Researcher: The target is an Arm DNA-binding domain-containing protein from Myroides odoratimimus: MMKTSLKIVLKKTKLSDGTYPINLRVTINRRSKFYKTPYSTAPKFWNAKVGEFTSKFPNFLQANRILSTLKQDASKVLDLMIEQEKEFTLEVFDSLLRPEKVCFNPRYPRVF

The starting binder is an antibody Fv: VH: QVQLVQSGAEVKKPGASVKVSCKASGYTDRNYYIHWVRQAPGQGLEWMGEIFPDTGILNYNEKFKSRVTMTRDTSTSTVYMELSSLRSEDTAVYYCARSHYSYGLDLWGQGTTVTVSS VL: DIQMTQSPSSLSASVGDRVTITCRASQGDDDDFAWYQQKPGKAPKLLIYSADFRYTGVPSRFSGSGSGTDFTFTISSLQPEDIATYYCQQEDPHSSTFGQGTKLEIK

Backbone model:
């Protein structure tokens, strides 16, 4: 049984302004990697059980939409890994999440 | 192909301001940050701050916070860095660079040379 | 304020040598570390991110390792085209600090 988890969390390390960074935690087989979001907040604005802002946070709808999009993108990568029978590692996940920059020009060799 | 193209070189007097542009092209993903990093002649890299263009959320290096303003124009996929109250020690090459999530700065502009001289 | 110590400041080695560069950060997460190569007159290029992930297209002779506050960048067999200045970077959420750089030369 493969063990995978996607959760949006407050990191434990406080920023200089007293807020905590919000990251997507991706766990594959007991190894985790944190993916940065544009948000940080105080715990009173954060619903840790759901992984989203409470309605007390200004612009919480926009913020939660952005966080949901990130989690959805990560979920699609996991689904792709299953469909294509990829090795379930953070390295494979990370490579599939990252958009490839490929310059194709007939005059020049393909860039890997 | 994703590119970051910066505005041209600037020569300024002490006390003036400079505004450098960074135009992103070839993007299909809106979940990226644009960072500004400068490099004085013969010196190392110095991070100035970042902007998340989709929302305009900003993080400045405290060293520059009182003098730097970063903005964006989403209609042209362009971000700007303005540095005010220029001093001779602000003479540097100013780079914009992109990151997605925690991938590091994987795409860099060509750099903009700013020279501050009396 | 985060302190970053990169060593050595300069290094001379022969083609084929193993090269090791280190960075020590005063604080940070284990996976918030990157390594860059910069050649004169050029923008830096990302080599390693998240401490030990090799960026797409980077030759396998380049590697990173480390955890906590101590990070190491290694070139397993130095090539002539590896002459450059190398920088580490700590990527804390919403802030960043670069090391002072290591100038690498070939004997």
């Amino acid at each position: 049984m493969m063990k995978t988890s996607l959760k949006i969390v407050l990191k434990k390390t406080k920023l200089s302004d007293g807020t905590y960074p919000i990251n997507l935690r991706v766990t594959i087989n007991r190894r985790s990697k944190f993916y940065k979001t544009p948000y940080s907040t105080a715990p009173k604005f954060w619903n840790a059980k759901v992984g989203e802002f409470t309605s007390k946070f200004p612009n919480f709808l926009q913020a939660n939409r952005i966080l949901s999009t990130l989690k959805q993108d990560a979920s699609k990568v996991l689904d792709l890994m299953i469909e294509q029978e990829k090795e379930f590692t953070l390295e494979v996940f990370d490579s599939l999440l990252r958009p490839e920059k490929v310059c194709f020009n007939p005059r020049y060799p393909r860039v890997f | 192909q994703v590119q970051l193209v910066q505005s041209g070189a600037e020569v300024k007097k002490p006390g003036a301001s400079v505004k450098v542009s960074c135009k992103a092209s070839g993007y299909t993903d809106r979940n990226y940050y644009i960072h500004w990093v400068r490099q004085a002649p013969g010196q190392g890299l110095e991070w100035m701050g970042e902007i998340f263009p989709d929302t305009g959320i900003l993080n400045y290096n405290e060293k520059f916070k009182s003098r730097v303003t970063m903005t964006r124009d989403t209609s042209t996929s362009t971000v700007y860095m303005e540095l005010s109250s220029l001093r001779s020690e602000d003479t540097a090459v100013y780079y914009c660079a992109r990151s997605h999530y925690s991938y590091g700065l994987d795409l860099w502009g060509q750099g903009t040379t700013v020279t501050v001289s009396s | 304020d985060i302190q970053m110590t990169q060593s050595p400041s300069s290094l001379s080695a022969s083609v084929g040598d193993r090269v090791t560069i280190t960075c020590r950060a005063s604080q940070g997460d284990d996976d918030d570390f990157a390594w860059y190569q910069q050649k004169p007159g050029k923008a830096p290029k990302l080599l390693i991110y998240s401490a030990d992930f090799r960026y797409t297209g980077v030759p396998s002779r380049f590697s990173g390792s480390g955890s906590g506050t101590d990070f190491t960048f290694t070139i397993s067999s130095l090539q002539p085209e590896d002459i450059a200045t190398y920088y580490c970077q700590q990527e804390d959420p919403h802030s960043s600090t670069f090391g002072q750089g290591t100038k690498l030369e070939i004997k």

What does the site look like?

Modeller: The structures, like every gain, loss or neutral effect here, are computed estimates rather than measurements. H: and L: mark the binder's heavy and light chains, each numbered sequentially; unprefixed residues belong to the target.

The site joins a strand carrying K33, Y35 and K36 with neighbouring loops and helices. H:Y33, H:F52 and H:I57 gather around P38, and H:E50 forms a salt bridge with K36. In CDR-H3, H:Y101 lies against Y35, L70 and L97, while H:Y103 reaches D94 and R98. The light chain meets K33, the helix bearing D94, and loop residues L15 and P21.

Researcher: The first round is H:D54K+H:Y101F+L:Y55W. Is predicted binding up, down or flat?

Modeller: Sharply down, so the starting design remains the baseline. H:Y101 loses its hydroxyl, while the other substitutions reverse a charge near I66 and enlarge a ring near R98. The variant cannot be placed reliably on the target, and the three effects cannot be separated.

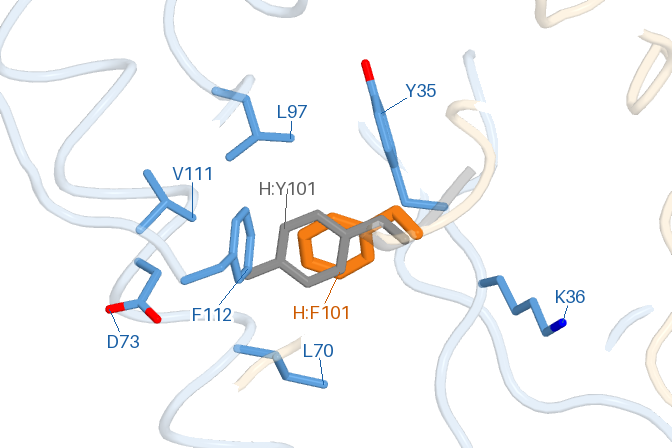
H:Y101F near Y35, L70 and L97, with the old side chain gray, the new one orange and target residues blue. Only one of the repeated predictions is pictured each time, with dashes for its possible hydrogen bonds; the text goes by what most predictions agree on, which may be fewer bonds.

Researcher: Explain what H:F52S+H:D106S+L:Y55F does to modelled binding.

Modeller: It impairs it severely, leaving no dependable pose. H:D106 has no steady contact in the baseline and L:Y55 only grazes R98. Losing the H:F52 ring from P38 is a plausible cause, though it is not isolated.

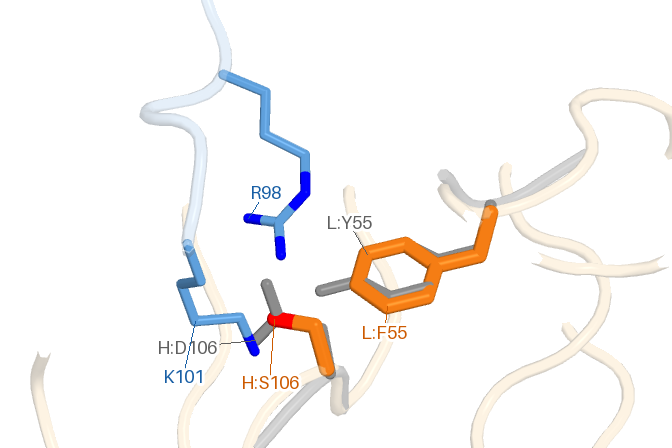
L:Y55F+H:D106S with R98 and K101, the variant overlaid on the earlier pose.

Researcher: Say we put H:E50Q+H:I57Y+H:Y101V into the binder. Gain, loss or no real change?

Modeller: A predicted loss. Glutamine removes the charge that pairs with K36, tyrosine adds bulk by P38 and Y39, and valine has less reach toward L70 and L97. Any of these could matter, but the new pose is too uncertain to tell.

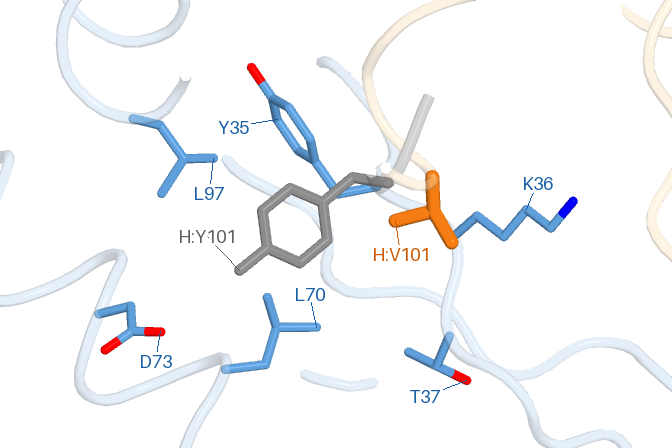
H:Y101V with Y35, L70 and L97, the variant overlaid on the earlier pose.

Researcher: After H:Y101K+H:D106I+L:H94N, does the Fv bind more or less avidly?

Modeller: Far less avidly, the prediction suggests. Lysine brings a charge to a position facing hydrophobic residues, which may be costly, and the L:H94 ring that rests on L15 goes too. Without a trustworthy pose, the cause stays open.

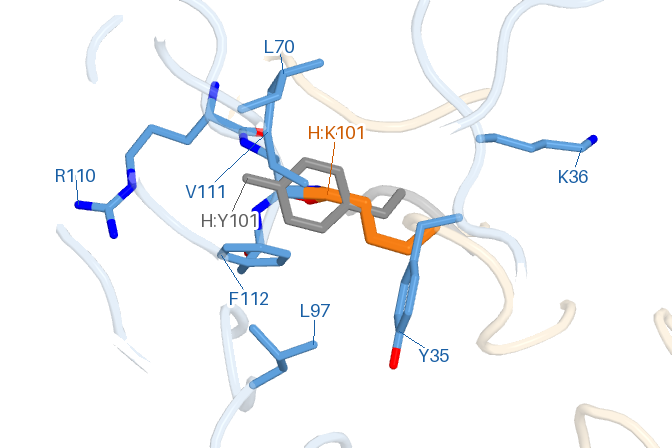
H:Y101K with Y35, K36, L70 and L97.

Researcher: Would L:F53D hurt the binder's grip?

Modeller: Yes, it is expected to weaken it. This CDR-L2 phenylalanine lies across K33, L90, E91 and D94. The variant has no clear placement, but aspartate presumably gives up that packing and puts negative charge beside two acids.

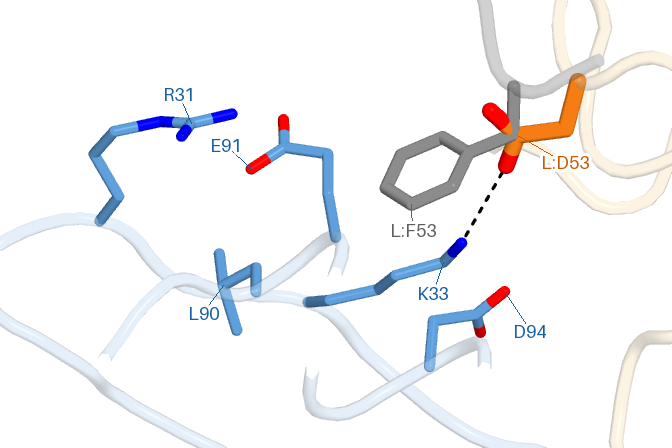
L:F53D with K33, L90, E91 and D94.

Researcher: Up, down or flat for H:D54M?

Modeller: Flat, as computed. The CDR-H2 aspartate only brushes I66, whereas methionine packs against it and the pose shifts. That added hydrophobic contact brings no clear benefit, so it is not kept.

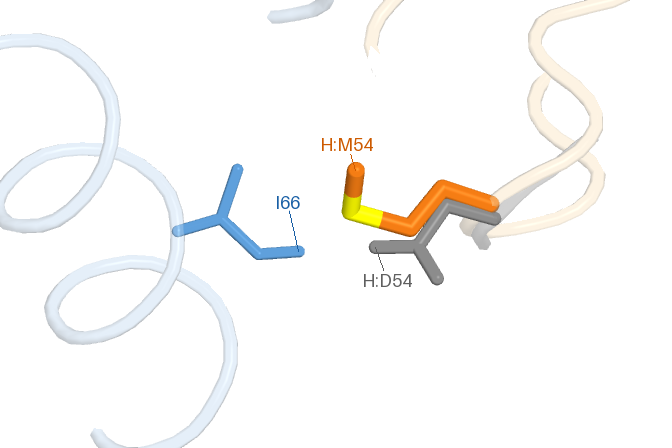
H:D54M beside I66.

Researcher: What does L:Y55M do to binding?

Modeller: It leaves predicted binding about the same. Either side chain only skims R98, suggesting a peripheral position. Elsewhere H:V2 gains contact with V102 and H:Y103 loses L97. The starting design is still the baseline.

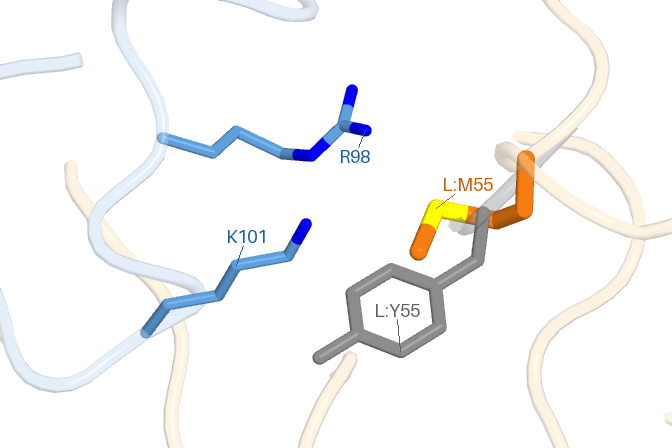
L:Y55M with R98 and K101.

Researcher: Suppose we introduce H:Y103D. Gain, loss or no real change?

Modeller: A large predicted gain, and it becomes the baseline. The tyrosine packs against Y35, D94, L97 and R98, hydrogen bonding to the backbone of D94 and R98. Aspartate instead forms a salt bridge with K33, and its backbone bonds to R98.

The pose also shifts. L:D32 pairs with K33, L:E91 pairs with K36, and the backbone of H:Y101 replaces H:S102 in bonding to the K36 backbone. The benefit probably comes from this wider rearrangement around the two lysines, beyond the aspartate's own contact.

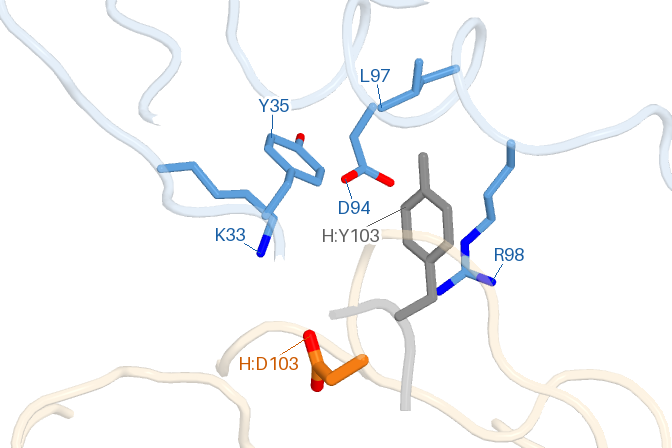
H:Y103D with K33, Y35, D94, L97 and R98.

Researcher: With H:I57T+H:S102T+H:G104M, is binding more or less avid?

Modeller: Much less avid in the prediction, with no reliable pose. The set shrinks the side chain on P38 and Y39, adds a branch where H:S102 meets Y35 and R98, and replaces a flexible glycine. Lost packing or a disturbed CDR-H3 could be responsible.

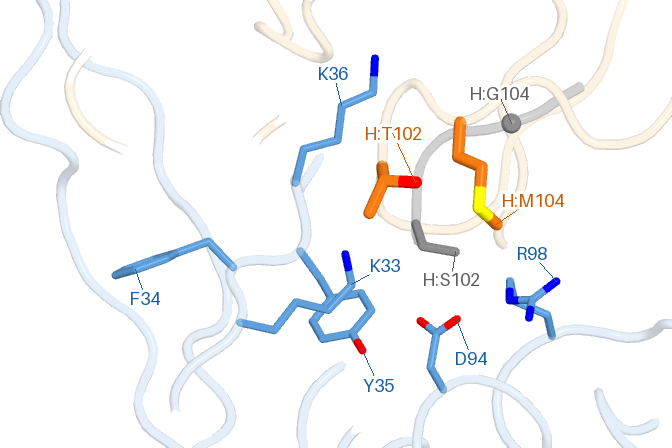
H:S102T+H:G104M with Y35, K36, D94 and R98.

Researcher: Would H:D103R+L:D92N+L:P93D weaken the grip?

Modeller: No, it is predicted to improve it, and all three carry forward. H:R103 gives up the K33 salt bridge but bonds to the F34 backbone and lies along K36. In CDR-L3, L:D93 keeps the proline's contact with P21, adding a salt bridge to K11 and a hydrogen bond to N23. That acid may also offset the arginine's closeness to the positive K11. Neither L:D92 nor L:N92 makes a steady contact, but the credit belongs to the set.

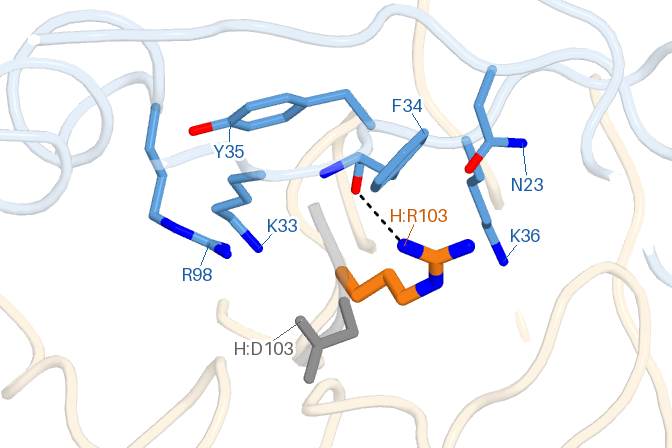
H:D103R with N23, K33, F34 and K36.

Researcher: Does H:D29Y send binding up, down or leave it flat?

Modeller: Down, by the prediction. Neither residue at this CDR-H1 position holds a steady target contact. H:Y33 gains packing on T37, while L:D32 loses its salt bridge to K33. The effect may be indirect; the local contacts don't explain it.

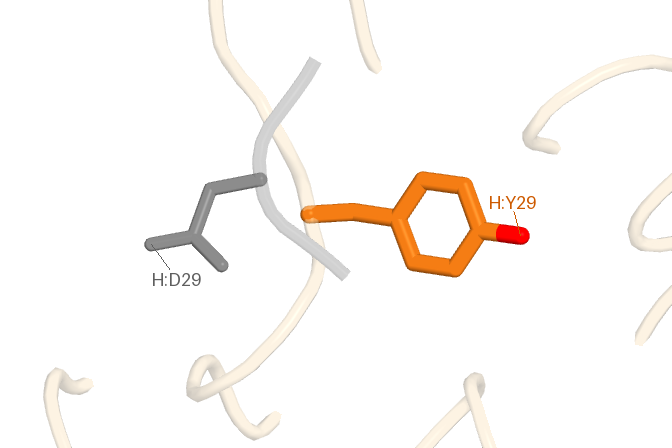
H:D29Y, with the old binder overlaid on the new pose and no target residue near enough to draw.

Researcher: Explain the effect of H:F52R.

Modeller: It greatly impairs computed binding. Arginine still touches P38, but a flexible, charged chain is probably a poor replacement for an aromatic face against proline. The L:D32 bridge to K33 also disappears, as does the packing of L:Y55 on R98.

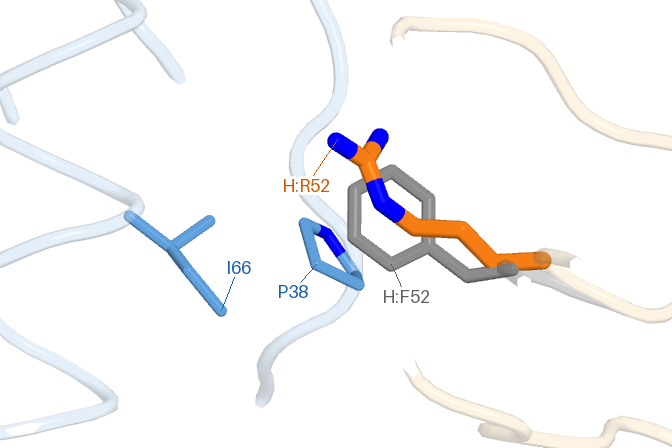
H:F52R with P38 and I66.

Researcher: Say we make H:H100G. Gain, loss or no real change?

Modeller: No real change is predicted, so the baseline stays. Histidine rests on P99, while glycine merely grazes K36. The P99 contact appears dispensable.

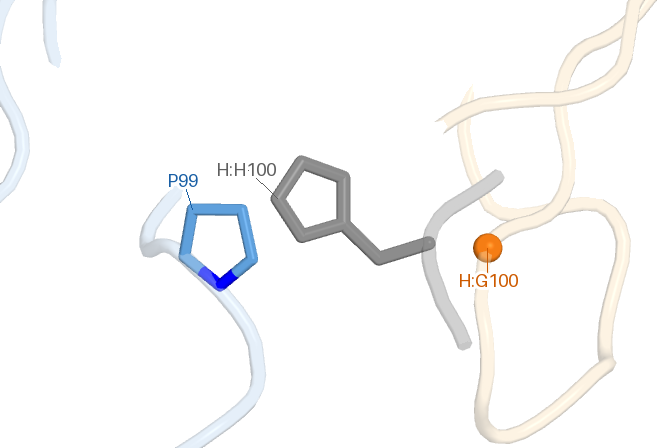
H:H100G beside P99.

Researcher: After H:D29Y+H:G104R+L:E91D, does it bind more or less avidly?

Modeller: Less avidly, as modelled. H:R104 gains a salt bridge to D94 that glycine cannot make, and the shorter L:D91 still pairs with K36. However, the pose shifts: CDR-L2 picks up R31, while H:Y33 loses T37 and P38, and H:I57 loses Y39. Since H:D29Y is unfavourable alone, this round says little about the other two.

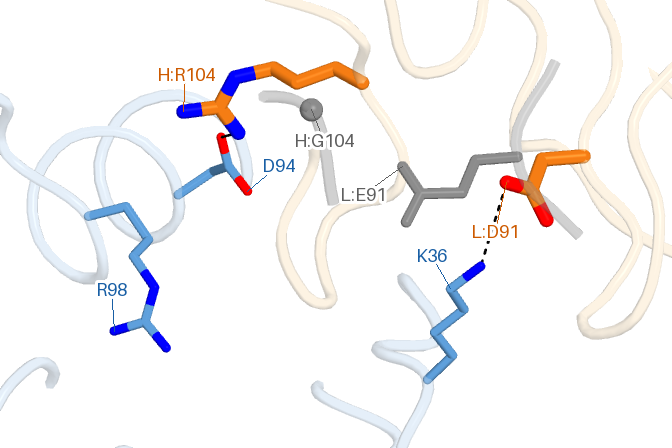
H:G104R+L:E91D with K36, D94 and R98.

Researcher: Would H:H100G+H:Y101M+H:G104R hurt the hold on the target?

Modeller: No, the predicted hold improves, making this the baseline. H:M101 keeps the tyrosine's contacts with Y35 and L70 and the backbone bond to K36, and also reaches L24 and L97. A flexible hydrophobic chain may fit this patch better. H:R104 pairs with D94 and bonds to the backbone of D94 and L97, while H:G100 gives up P99.

Elsewhere, H:S102, H:R103 and H:D106 lose polar contacts with R98, but H:S102 now bonds to D94, H:R98 pairs with E100, and H:N31 meets L70. H:H100G is neutral alone, which points to the other two or to the combination.

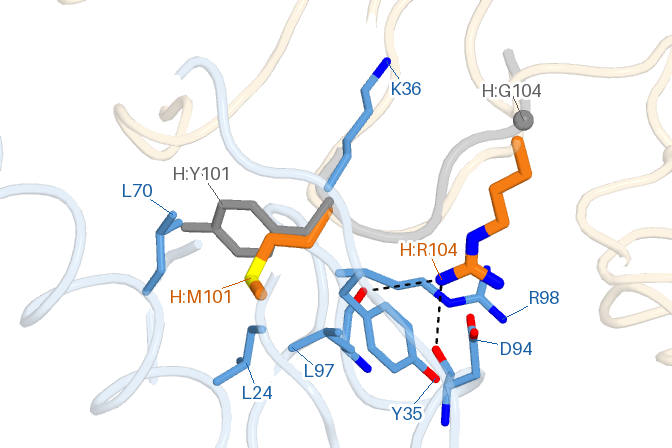
H:Y101M+H:G104R with L24, Y35, L70, D94 and L97.

Researcher: And H:G100N: up, down or flat?

Modeller: Predicted binding goes down. Where glycine hardly touches the target, asparagine bonds to the L97 backbone, and H:Y27 gains contact with E100. These additions don't explain a loss; perhaps the remodelled loop benefits from glycine's flexibility.

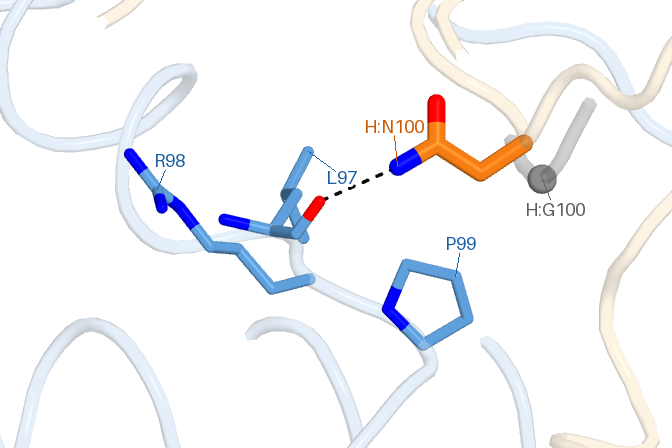
H:G100N with L97, R98 and P99.

Researcher: What does H:T55V do to binding?

Modeller: It enhances modelled binding and is kept. The CDR-H2 threonine only skims Y39, Q62 and I66, whereas valine settles against Q62 and I66. Exchanging a hydroxyl for a methyl at nearly the same size likely suits the nonpolar surface of I66.

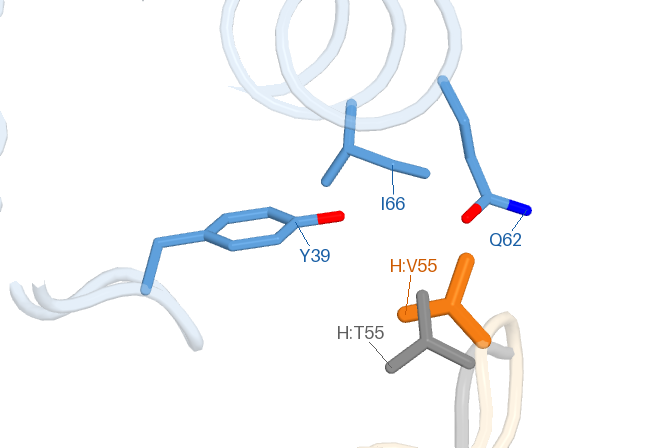
H:T55V with Y39, Q62 and I66.

Researcher: Suppose we add H:S102W+L:Y49H+L:F53K. Gain, loss or no real change?

Modeller: A computed loss. Tryptophan trades the serine's contacts with Y35 and D94 for L97 and R98. The framework residue L:H49 scarcely reaches D94, where tyrosine packs, and L:K53 retains E91 but loses L90 and D94. The pose shifts, and K33 ends up near the like-charged H:R104 and without its partner L:D32. Both packing and charge pairing may suffer, though no one substitution can be blamed.

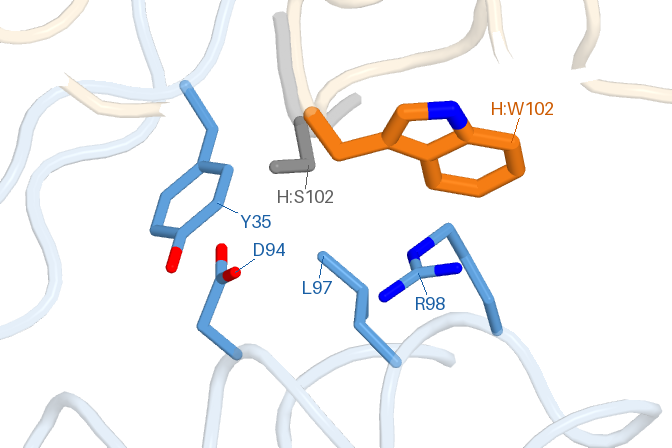
H:S102W with Y35, D94, L97 and R98.

Researcher: Which design comes out best overall?

Modeller: The one carrying H:T55V+H:H100G+H:Y101M+H:Y103R+H:G104R+L:D92N+L:P93D. It is predicted to bind far better than the start, with a confidently modelled interface.

Its sequence is: VH: QVQLVQSGAEVKKPGASVKVSCKASGYTDRNYYIHWVRQAPGQGLEWMGEIFPDVGILNYNEKFKSRVTMTRDTSTSTVYMELSSLRSEDTAVYYCARSGMSRRLDLWGQGTTVTVSS VL: DIQMTQSPSSLSASVGDRVTITCRASQGDDDDFAWYQQKPGKAPKLLIYSADFRYTGVPSRFSGSGSGTDFTFTISSLQPEDIATYYCQQENDHSSTFGQGTKLEIK

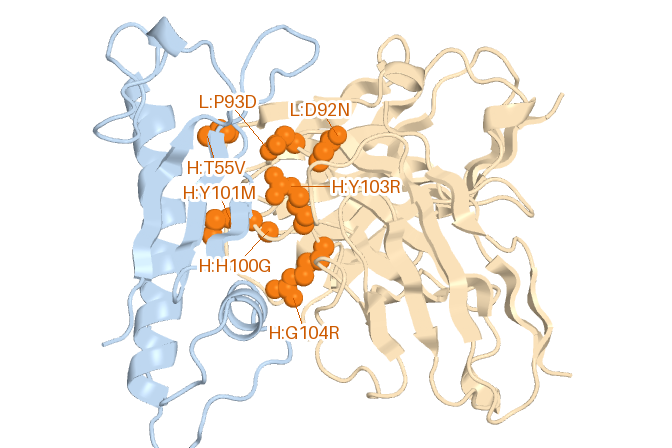
The whole final complex, target pale blue and binder pale orange, with side chains that differ from the start as orange spheres.

Researcher: So what does this target want from a binder?

Modeller: The predictions favor hydrophobic packing surrounded by matched charges. Acids meet the target's lysines: H:E50 and L:E91 at K36, L:D32 at K33, and L:D93 at K11. Arginines meet its acids: H:R104 at D94 and H:R98 at E100. H:R103 lies along the strand and bonds to its backbone, although aspartate there also does better than the original tyrosine.

For packing, they favor flexible, nonpolar H:M101 against L24, Y35, L70 and L97, aromatic H:Y33 and H:F52 with H:I57 around P38, compact H:V55 at I66, and the L:F53 ring across L90, E91 and D94. The support for H:M101, H:R103, H:R104 and L:D93 comes only from combined substitutions.

They disfavor arginine in place of H:F52, aspartate in place of L:F53, tyrosine in place of H:D29, and asparagine in place of H:G100. Both sets that enlarge H:S102 also fare worse, and the L:D32 bridge to K33 is repeatedly missing from poorer variants. An added contact is not enough by itself, so judge each substitution by what happens across the whole predicted interface.